The target is a NadR/Ttd14 AAA domain-containing protein from Bacteroidota.

Target sequence: MMKKVVLTGPESSGKTVLAEKLAKHYQTVWVPEYAREYCKKHGNVDLTPMDFAHIAGGQLLLEDQMAKKANGLLICDTDLISTEVWADYFLDECPKWIMETNRTRYYDLFLLLAPDIPWIDDGIRNFNHIREEHFEKLRDGLKKRGVPFEIISGDFGERFQRAVKIIDWMLR

Starting nanobody, numbered sequentially along the chain: DVQLQESGGGLVQAGGSLRLSCAASGSFSFFAIAGWWRQAPGKEREFVARISRRGRTELADSVKGRFTISIDSAENTLALQMNRLKPEDTAVYYCFAWYFTEYWGQGTQVTVSS

Here is the predicted structure of the unmutated complex.
Amino acid sequence: MMKKVVLTGPESSGKTVLAEKLAKHYQTVWVPEYAREYCKKHGNVDLTPMDFAHIAGGQLLLEDQMAKKANGLLICDTDLISTEVWADYFLDECPKWIMETNRTRYYDLFLLLAPDIPWIDDGIRNFNHIREEHFEKLRDGLKKRGVPFEIISGDFGERFQRAVKIIDWMLR
Amino acid sequence: DVQLQESGGGLVQAGGSLRLSCAASGSFSFFAIAGWWRQAPGKEREFVARISRRGRTELADSVKGRFTISIDSAENTLALQMNRLKPEDTAVYYCFAWYFTEYWGQGTQVTVSS
């Protein structure tokens, strides 16, 4: 019936821009990352388990609401696998119900965005080793769960073209 | 915007100790991860130590048992206590912190003479 595609990846990987472009291309809707709005409202907040509960619940609610508006395809900017990785970074643990929900929530395809968008070369700093670690944790999590995923790399144009090819194949 | 500034570097004889400090324009208890990397002349930057917001620490094998990482909430500083220093520890030491993006200091030189 309706197909769900999740964009996942570390921060500054272009997930949101790509999600919006894909939704426009397929004349459908996309689900924004709820954590972005949540963290904007709360600023530089010391994130607690309750914050992660709100983030996870808000993401699922928003996904279900946008699914009602989708045109046969729903583009999701993140999911709870990413929330699980974030929880480990901030809490050194993950709330059990988030892990359990991740086991039961179904998606047709994951597009994992690589952290290789060119970004610097003006200085000695700005090494993105956390972004690379985050990418590896997401990839390993997808592999361990056995969900279908494809890695998306290259510049913004290449990422869009590759994503369209993969989604077109999925929709056959 | 976050700025990090290291201090406490210098020249020390082998077997000696140094304590590096890193000050931030924001609170260190806010960052999810904070830590230290180092770069010796002609080598790539390498991991030294990191501490999570909840206090979980991780140290490189080459410094375990000699170095200790901590956050002093009262002083709002990240510290690296370096004991039993070896000439191989000679490097520029960089403070880093992470909250959705990485922040790096300018670095402080540590030189260990034999």
């Amino acid at each position: 019936m309706m197909k769900k595609v999740v964009l996942t990846g570390p921060e500054s990987s272009g997930k949101t821009v790509l999600a919006e472009k894909l939704a426009k291309h397929y004349q459908t809707v996309w689900v924004p990352e709820y954590a972005r709005e949540y963290c904007k409202k709360h600023g530089n907040v010391d994130l607690t388990p309750m914050d992660f509960a709100h983030i996870a619940g808000g993401q699922l609610l928003l996904e279900d609401q946008m699914a009602k508006k989708a045109n046969g395809l729903l583009i999701c900017d993140t999911d709870l696998i990413s929330t699980e990785v974030w929880a480990d970074y901030f809490l050194d643990e993950c709330p059990k119900w988030i892990m359990e929900t991740n086991r039961t929530r179904y998606y047709d395809l994951f597009l994992l965005l690589a952290p290789d968008i060119p970004w610097i070369d003006d200085g000695i700093r700005n090494f993105n080793h956390i972004r690379e670690e985050h990418f590896e944790k997401l990839r390993d999590g997808l592999k361990k769960r056995g969900v279908p995923f494809e890695i998306i790399s290259g510049d913004f144009g290449e990422r869009f073209q590759r994503a369209v090819k993969i989604i077109d194949w999925m929709l056959r | 915007d976050v700025q990090l500034q290291e201090s406490g570097g210098g020249l020390v004889q082998a077997g000696g100790s140094l304590r590096l400090s890193c000050a931030a324009s924001g609170s260190f208890s806010f960052f999810a991860i904070a830590g230290w990397w180092r770069q010796a002349p002609g080598k790539e930057r390498e991991f030294v130590a990191r501490i999570s917001r909840r206090g979980r620490t991780e140290l490189a094998d080459s410094v375990k048992g000699r170095f200790t990482i901590s956050i002093d909430s009262a002083e709002n500083t990240l510290a690296l206590q370096m004991n039993r220093l070896k000439p191989e520890d000679t490097a520029v030491y960089y403070c880093f912190a992470w909250y959705f993006t990485e922040y790096w200091g300018q670095g402080t030189q540590v030189t260990v003479s034999s």

All structures and binding outcomes here are computed predictions, not laboratory measurements.

## Design 1

Could leucine in place of Trp98 boost the binder's predicted affinity?

Prediction: Yes, it likely boosts binding. This CDR3 position still touches target Trp86 and Ile130 but releases Tyr89, which binder Ala32 picks up. Binder Arg53 gains a hydrogen bond to the target's Phe90 backbone, and binder Tyr99 reaches target Leu47. The smaller side chain may let its neighbors settle closer. This becomes the working design.

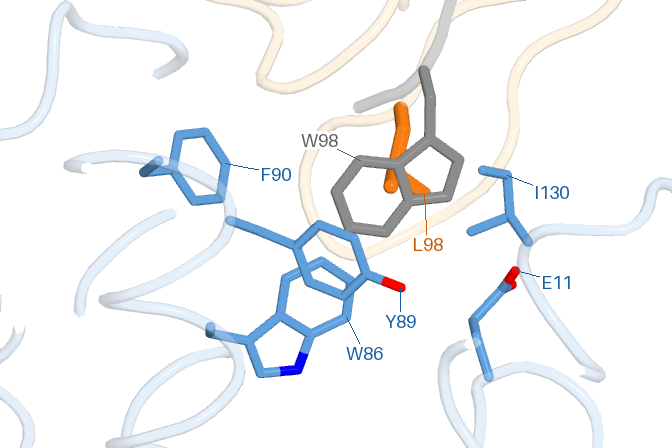
Leucine (orange) in place of Trp98 (gray), with target residues including Trp86, Tyr89 and Ile130 in blue. In every panel, a dashed line is a polar contact in that particular model; only those that persist from model to model count as bonds in the text.

## Design 2

With proline in place of Ala32, serine in place of Arg50 and asparagine in place of Phe96, would the complex be more or less stable?

Prediction: Far less stable, with no reliable pose. In the working design, Ala32 touches target Tyr89 and Phe90, Arg50 pairs with target Glu133, and Phe96 covers target Ile130. Lost charge pairing, lost hydrophobic contact or a constrained backbone could each contribute.

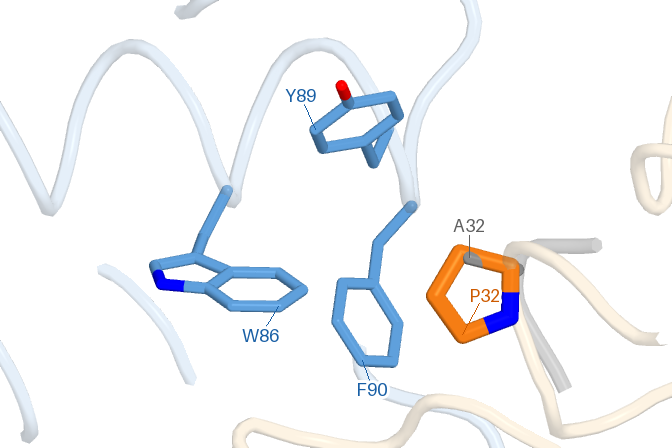
Proline in place of Ala32, with target Trp86, Tyr89 and Phe90.

## Design 3

Do threonine in place of Phe31, phenylalanine in place of Ile33 and isoleucine in place of Arg53 make a poorer binder?

Prediction: Yes, a far poorer one that cannot be confidently placed. Phe31 only grazes target Phe90, while Ile33 rests on target Tyr89. Isoleucine cannot reproduce Arg53's salt bridge to target Asp46 or its hydrogen bonds, though no single substitution can be blamed.

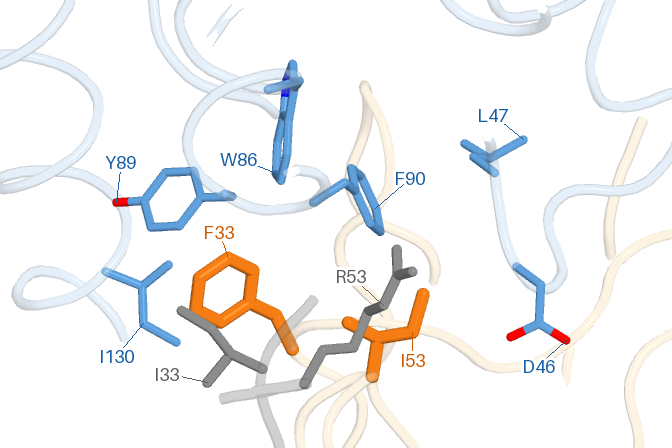
Isoleucine in place of Arg53 and phenylalanine in place of Ile33, with target Asp46, Tyr89 and Phe90.

## Design 4

Should combining threonine in place of Phe30, leucine in place of Tyr99 and tyrosine in place of Thr101 be avoided?

Prediction: Yes, binding drops sharply, and no dependable pose emerges. Phe30 lies along the target's Asn44–Asp46 loop, Tyr99 hydrogen-bonds to that loop's backbone, and Thr101 skims target Glu11. A weakened hold on the loop is one possible cause.

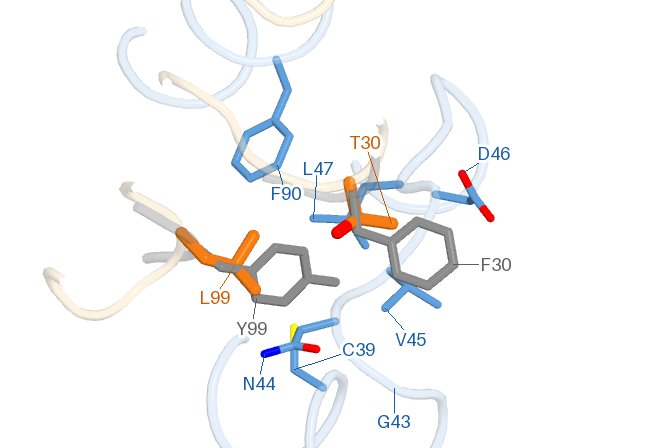
Leucine in place of Tyr99 and threonine in place of Phe30, with target Asn44, Val45 and Asp46.

## Design 5

What verdict describes the binding consequence of phenylalanine in place of Leu98?

Prediction: Decline. The ring regains target Tyr89, but binder Arg53 and Tyr99 lose their hydrogen bonds to the backbones of target Phe90 and Val45, respectively. As with tryptophan, aromatic bulk here seems to cost the neighbors better contacts.

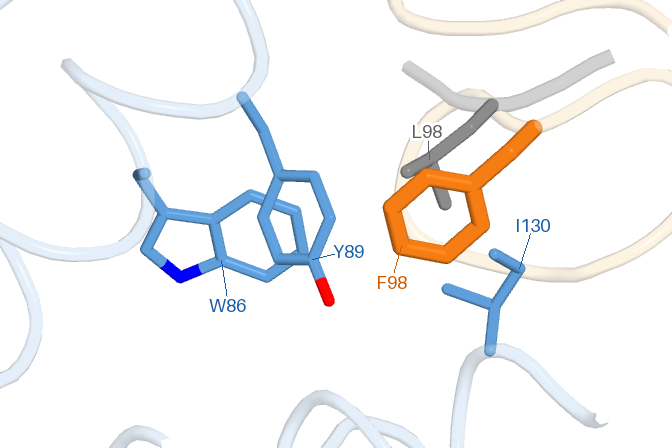
Phenylalanine in place of Leu98, with target Trp86, Tyr89 and Ile130.

## Design 6

Could alanine in place of Phe30 strengthen predicted binding?

Prediction: Yes, it likely does. This CDR1 position gives up target Asn44 and Val45 while keeping Asp46. Binder Val2 now reaches target Asn44, and binder Ile33 and Trp37 meet target Ile130 as Leu98 leaves it. Removing the ring may let the binder seat better. The working design adopts alanine.

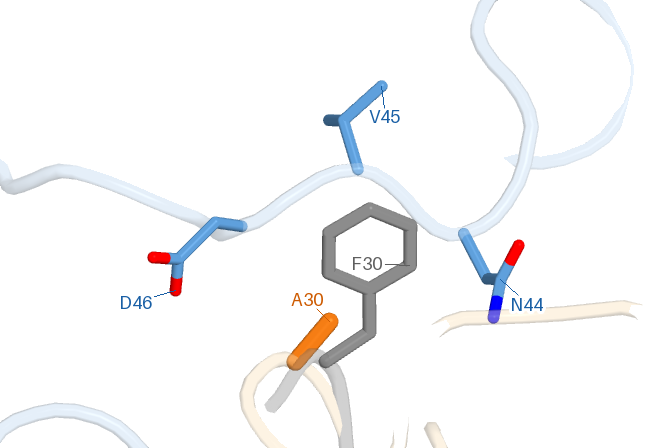
Alanine in place of Phe30, with target Asn44, Val45 and Asp46.

## Design 7

If arginine went in place of Thr101, would the complex be more or less stable?

Prediction: Far less stable, with no trustworthy pose. Thr101 only brushes target Glu11 and Arg36. A long, positive side chain might crowd this spot or repel Arg36, but the contacts leave the cause open.

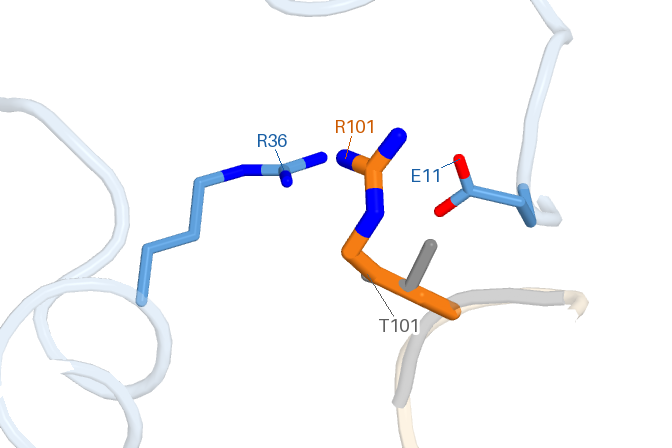
Arginine in place of Thr101, laid onto the working design's pose, with target Glu11 and Arg36.

## Design 8

Is the binder poorer with asparagine in place of Ser27, valine in place of Arg53 and valine in place of Phe96?

Prediction: Yes, far poorer. Asn27 gains a backbone hydrogen bond to target Asn44. However, Val53 keeps only its packing against target Phe90, losing the salt bridge and hydrogen bonds, and Val96 scarcely reaches target Ile130. Together, these losses plausibly outweigh the gain.

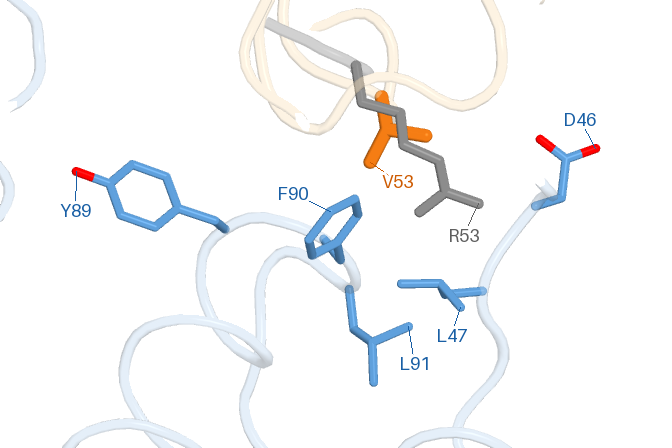
Valine in place of Arg53, with target Asp46, Leu47 and Phe90.

## Design 9

Should aspartate in place of Glu102 be avoided in this working design?

Prediction: Yes, binding drops. The salt bridge to target Arg131 survives, but packing against target Glu11 and a hydrogen bond to target Asn128 disappear. In this setting, the shorter acid apparently cannot span the same partners.

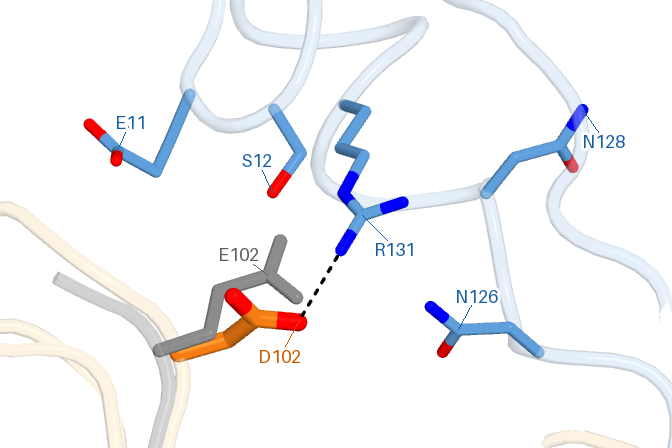
Aspartate in place of Glu102, with target Glu11, Asn128 and Arg131.

## Design 10

What happens to binding with tyrosine in place of Phe96, isoleucine in place of Leu98 and leucine in place of Phe100?

Prediction: Decline. The drop is large and the pose uncertain. Phe96 and Leu98 normally touch target Ile130 and Trp86, respectively, while Phe100 fills a hydrophobic target pocket including Leu47, Phe52, Trp86 and Phe90. Leucine may fill it poorly, but the substitutions' effects cannot be separated.

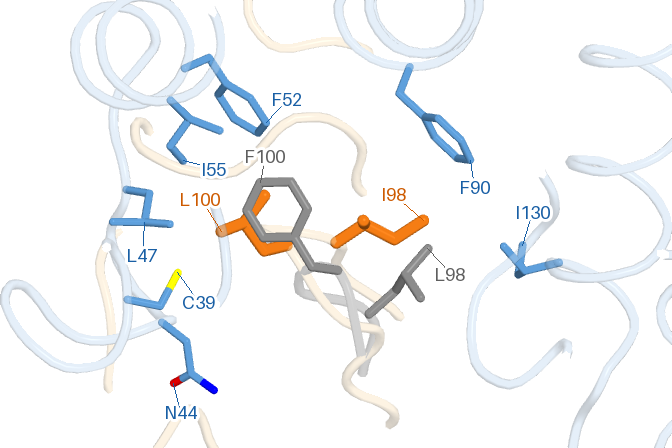
Leucine in place of Phe100 and isoleucine in place of Leu98, with target Leu47, Phe52, Phe90 and Ile130.

## Design 11

Could tyrosine in place of Phe96, on its own, boost predicted affinity?

Prediction: No, it likely reduces binding greatly. The ring still meets target Ile130, but binder Val2, Ala30 and Ile33 lose target Asn44, Asp46 and Ile130, respectively. The added hydroxyl may shift the binder in this setting, though the contacts hardly explain so large a drop.

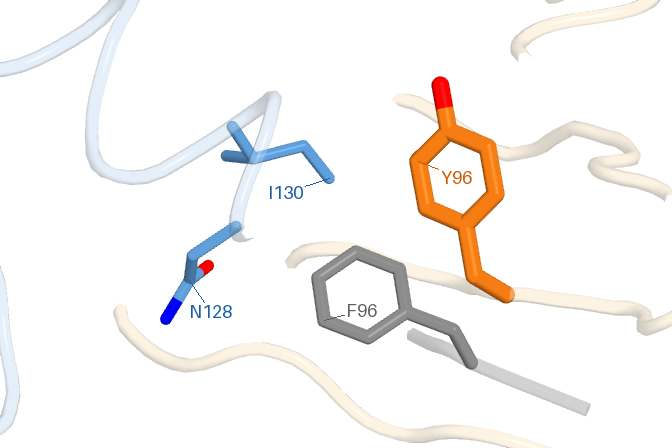
Tyrosine in place of Phe96, with target Asn128 and Ile130.

## Design 12

With isoleucine in place of Ala30, would the complex be more or less stable?

Prediction: About equally stable. Isoleucine adds contact with target Asn44 and Val45, but binder Val2, Ile33 and Phe47 lose contacts. Gains and losses appear to cancel, and alanine stays.

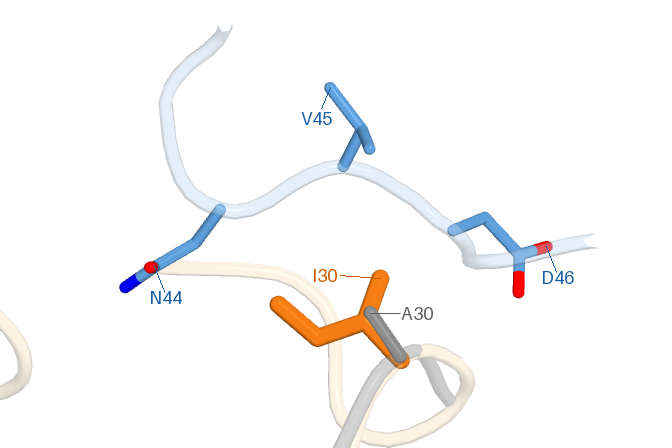
Isoleucine in place of Ala30, with target Asn44, Val45 and Asp46.

## Design 13

Do glycine in place of Ala32, lysine in place of Arg53 and leucine in place of Phe96 make a poorer binder?

Prediction: Yes, much poorer, with no convincing pose. Glycine removes the methyl group facing target Tyr89 and Phe90, and leucine removes the ring over target Ile130. Lysine preserves the charge facing target Asp46. Lost packing is a plausible but unproven cause.

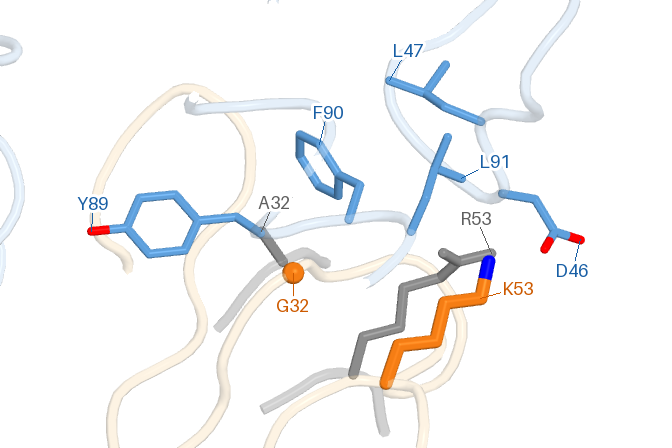
Lysine in place of Arg53 and glycine in place of Ala32, with target Asp46, Tyr89 and Phe90.

## Design 14

Should combining lysine in place of Arg53, tyrosine in place of Phe96 and aspartate in place of Glu102 be avoided?

Prediction: No, it boosts binding. Lys53 keeps the salt bridge to target Asp46 without arginine's hydrogen bonds, and Tyr96 stays on target Ile130. Asp102 touches target Glu11 and trades target Asn128 and Arg131 for a hydrogen bond to Ser12. Tyr96 and Asp102 each hurt alone, so the substitutions seem to depend on one another in ways the contacts do not explain. All three enter the working design.

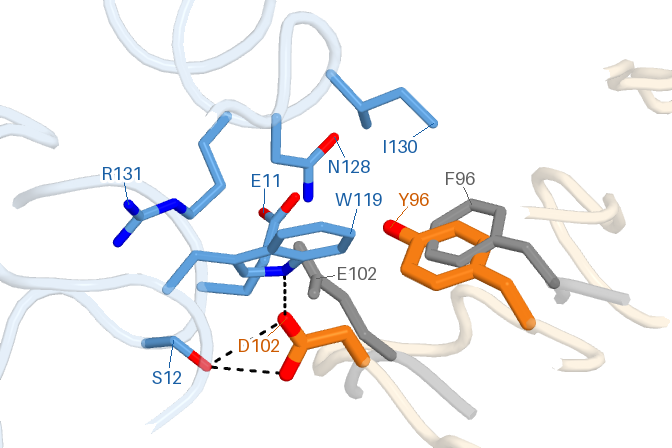
Aspartate in place of Glu102 and tyrosine in place of Phe96, with target Glu11, Ser12 and Ile130.

## Design 15

What verdict captures the effect on binding of phenylalanine in place of Tyr99?

Prediction: Decline. The ring still rests against target Cys39, Asn44, Leu47 and Phe90, but the hydrogen bond to the target's Val45 backbone vanishes. This points to tyrosine's hydroxyl as a useful anchor.

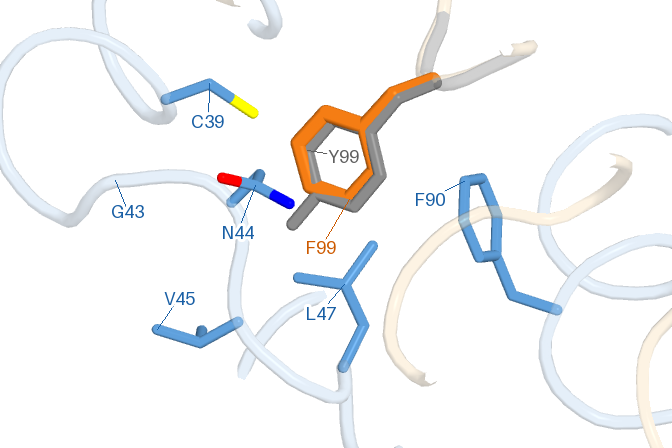
Phenylalanine in place of Tyr99, with target Cys39, Val45 and Leu47.

## Design 16

Could lysine in place of Arg54 raise predicted affinity?

Prediction: No, binding likely stays level. Lysine keeps the hydrogen bond to the target's Leu91 backbone but loses the packing and salt bridge with target Asp92, suggesting that this pairing is dispensable. Arginine stays.

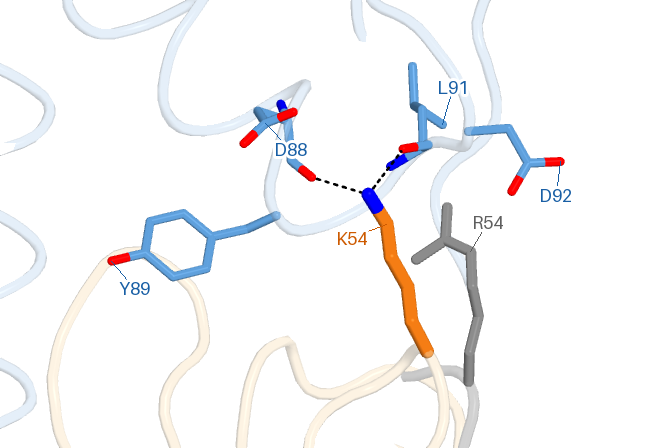
Lysine in place of Arg54, with target Leu91 and Asp92.

## Design 17

If methionine went in place of Phe100, would the complex be more or less stable?

Prediction: Far less stable, with no reliable placement. Phe100 nestles among target Ala35, Cys39, Leu47, Phe52, Ile55, Trp86 and Phe90. Methionine is hydrophobic too, but its flexible chain probably cannot match a flat ring in this aromatic pocket.

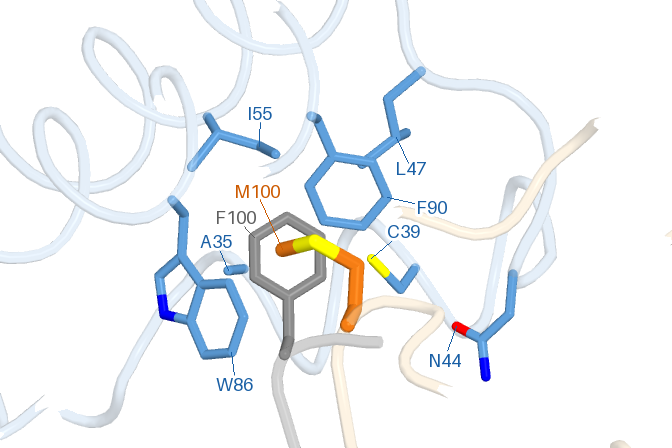
Methionine in place of Phe100, with target Leu47, Trp86 and Phe90.

## What this target wants

Design 14 is the best overall and is predicted to bind far better than the start. It carries Ala30, Lys53, Tyr96, Leu98 and Asp102.

Final sequence: DVQLQESGGGLVQAGGSLRLSCAASGSFSAFAIAGWWRQAPGKEREFVARISKRGRTELADSVKGRFTISIDSAENTLALQMNRLKPEDTAVYYCYALYFTDYWGQGTQVTVSS

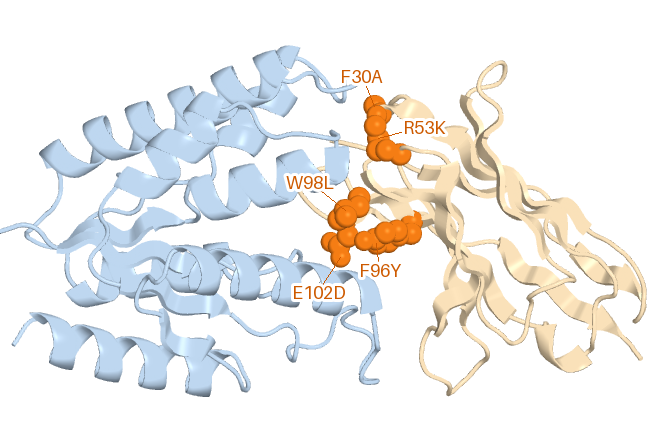
The final complex, with the target pale blue, the binder pale orange and substituted side chains as orange spheres.

The predictions favor an interface built around the binder's CDR3: phenylalanine at 100 for the hydrophobic pocket, tyrosine at 99 to bond with the target's Val45 backbone, and leucine rather than an aromatic residue at 98. At binder position 30, alanine or isoleucine is preferred to phenylalanine.

The favored designs also keep a positive charge at 53 facing target Asp46 and an aromatic ring at 96 over target Ile130, although these features are removed only alongside other substitutions. Position 54 accepts arginine or lysine.

The predictions argue against methionine at 100, arginine at 101, and introducing Tyr96 or Asp102 alone. Those last two are favored together with Lys53, so a substitution that fails singly can still belong in a better combination.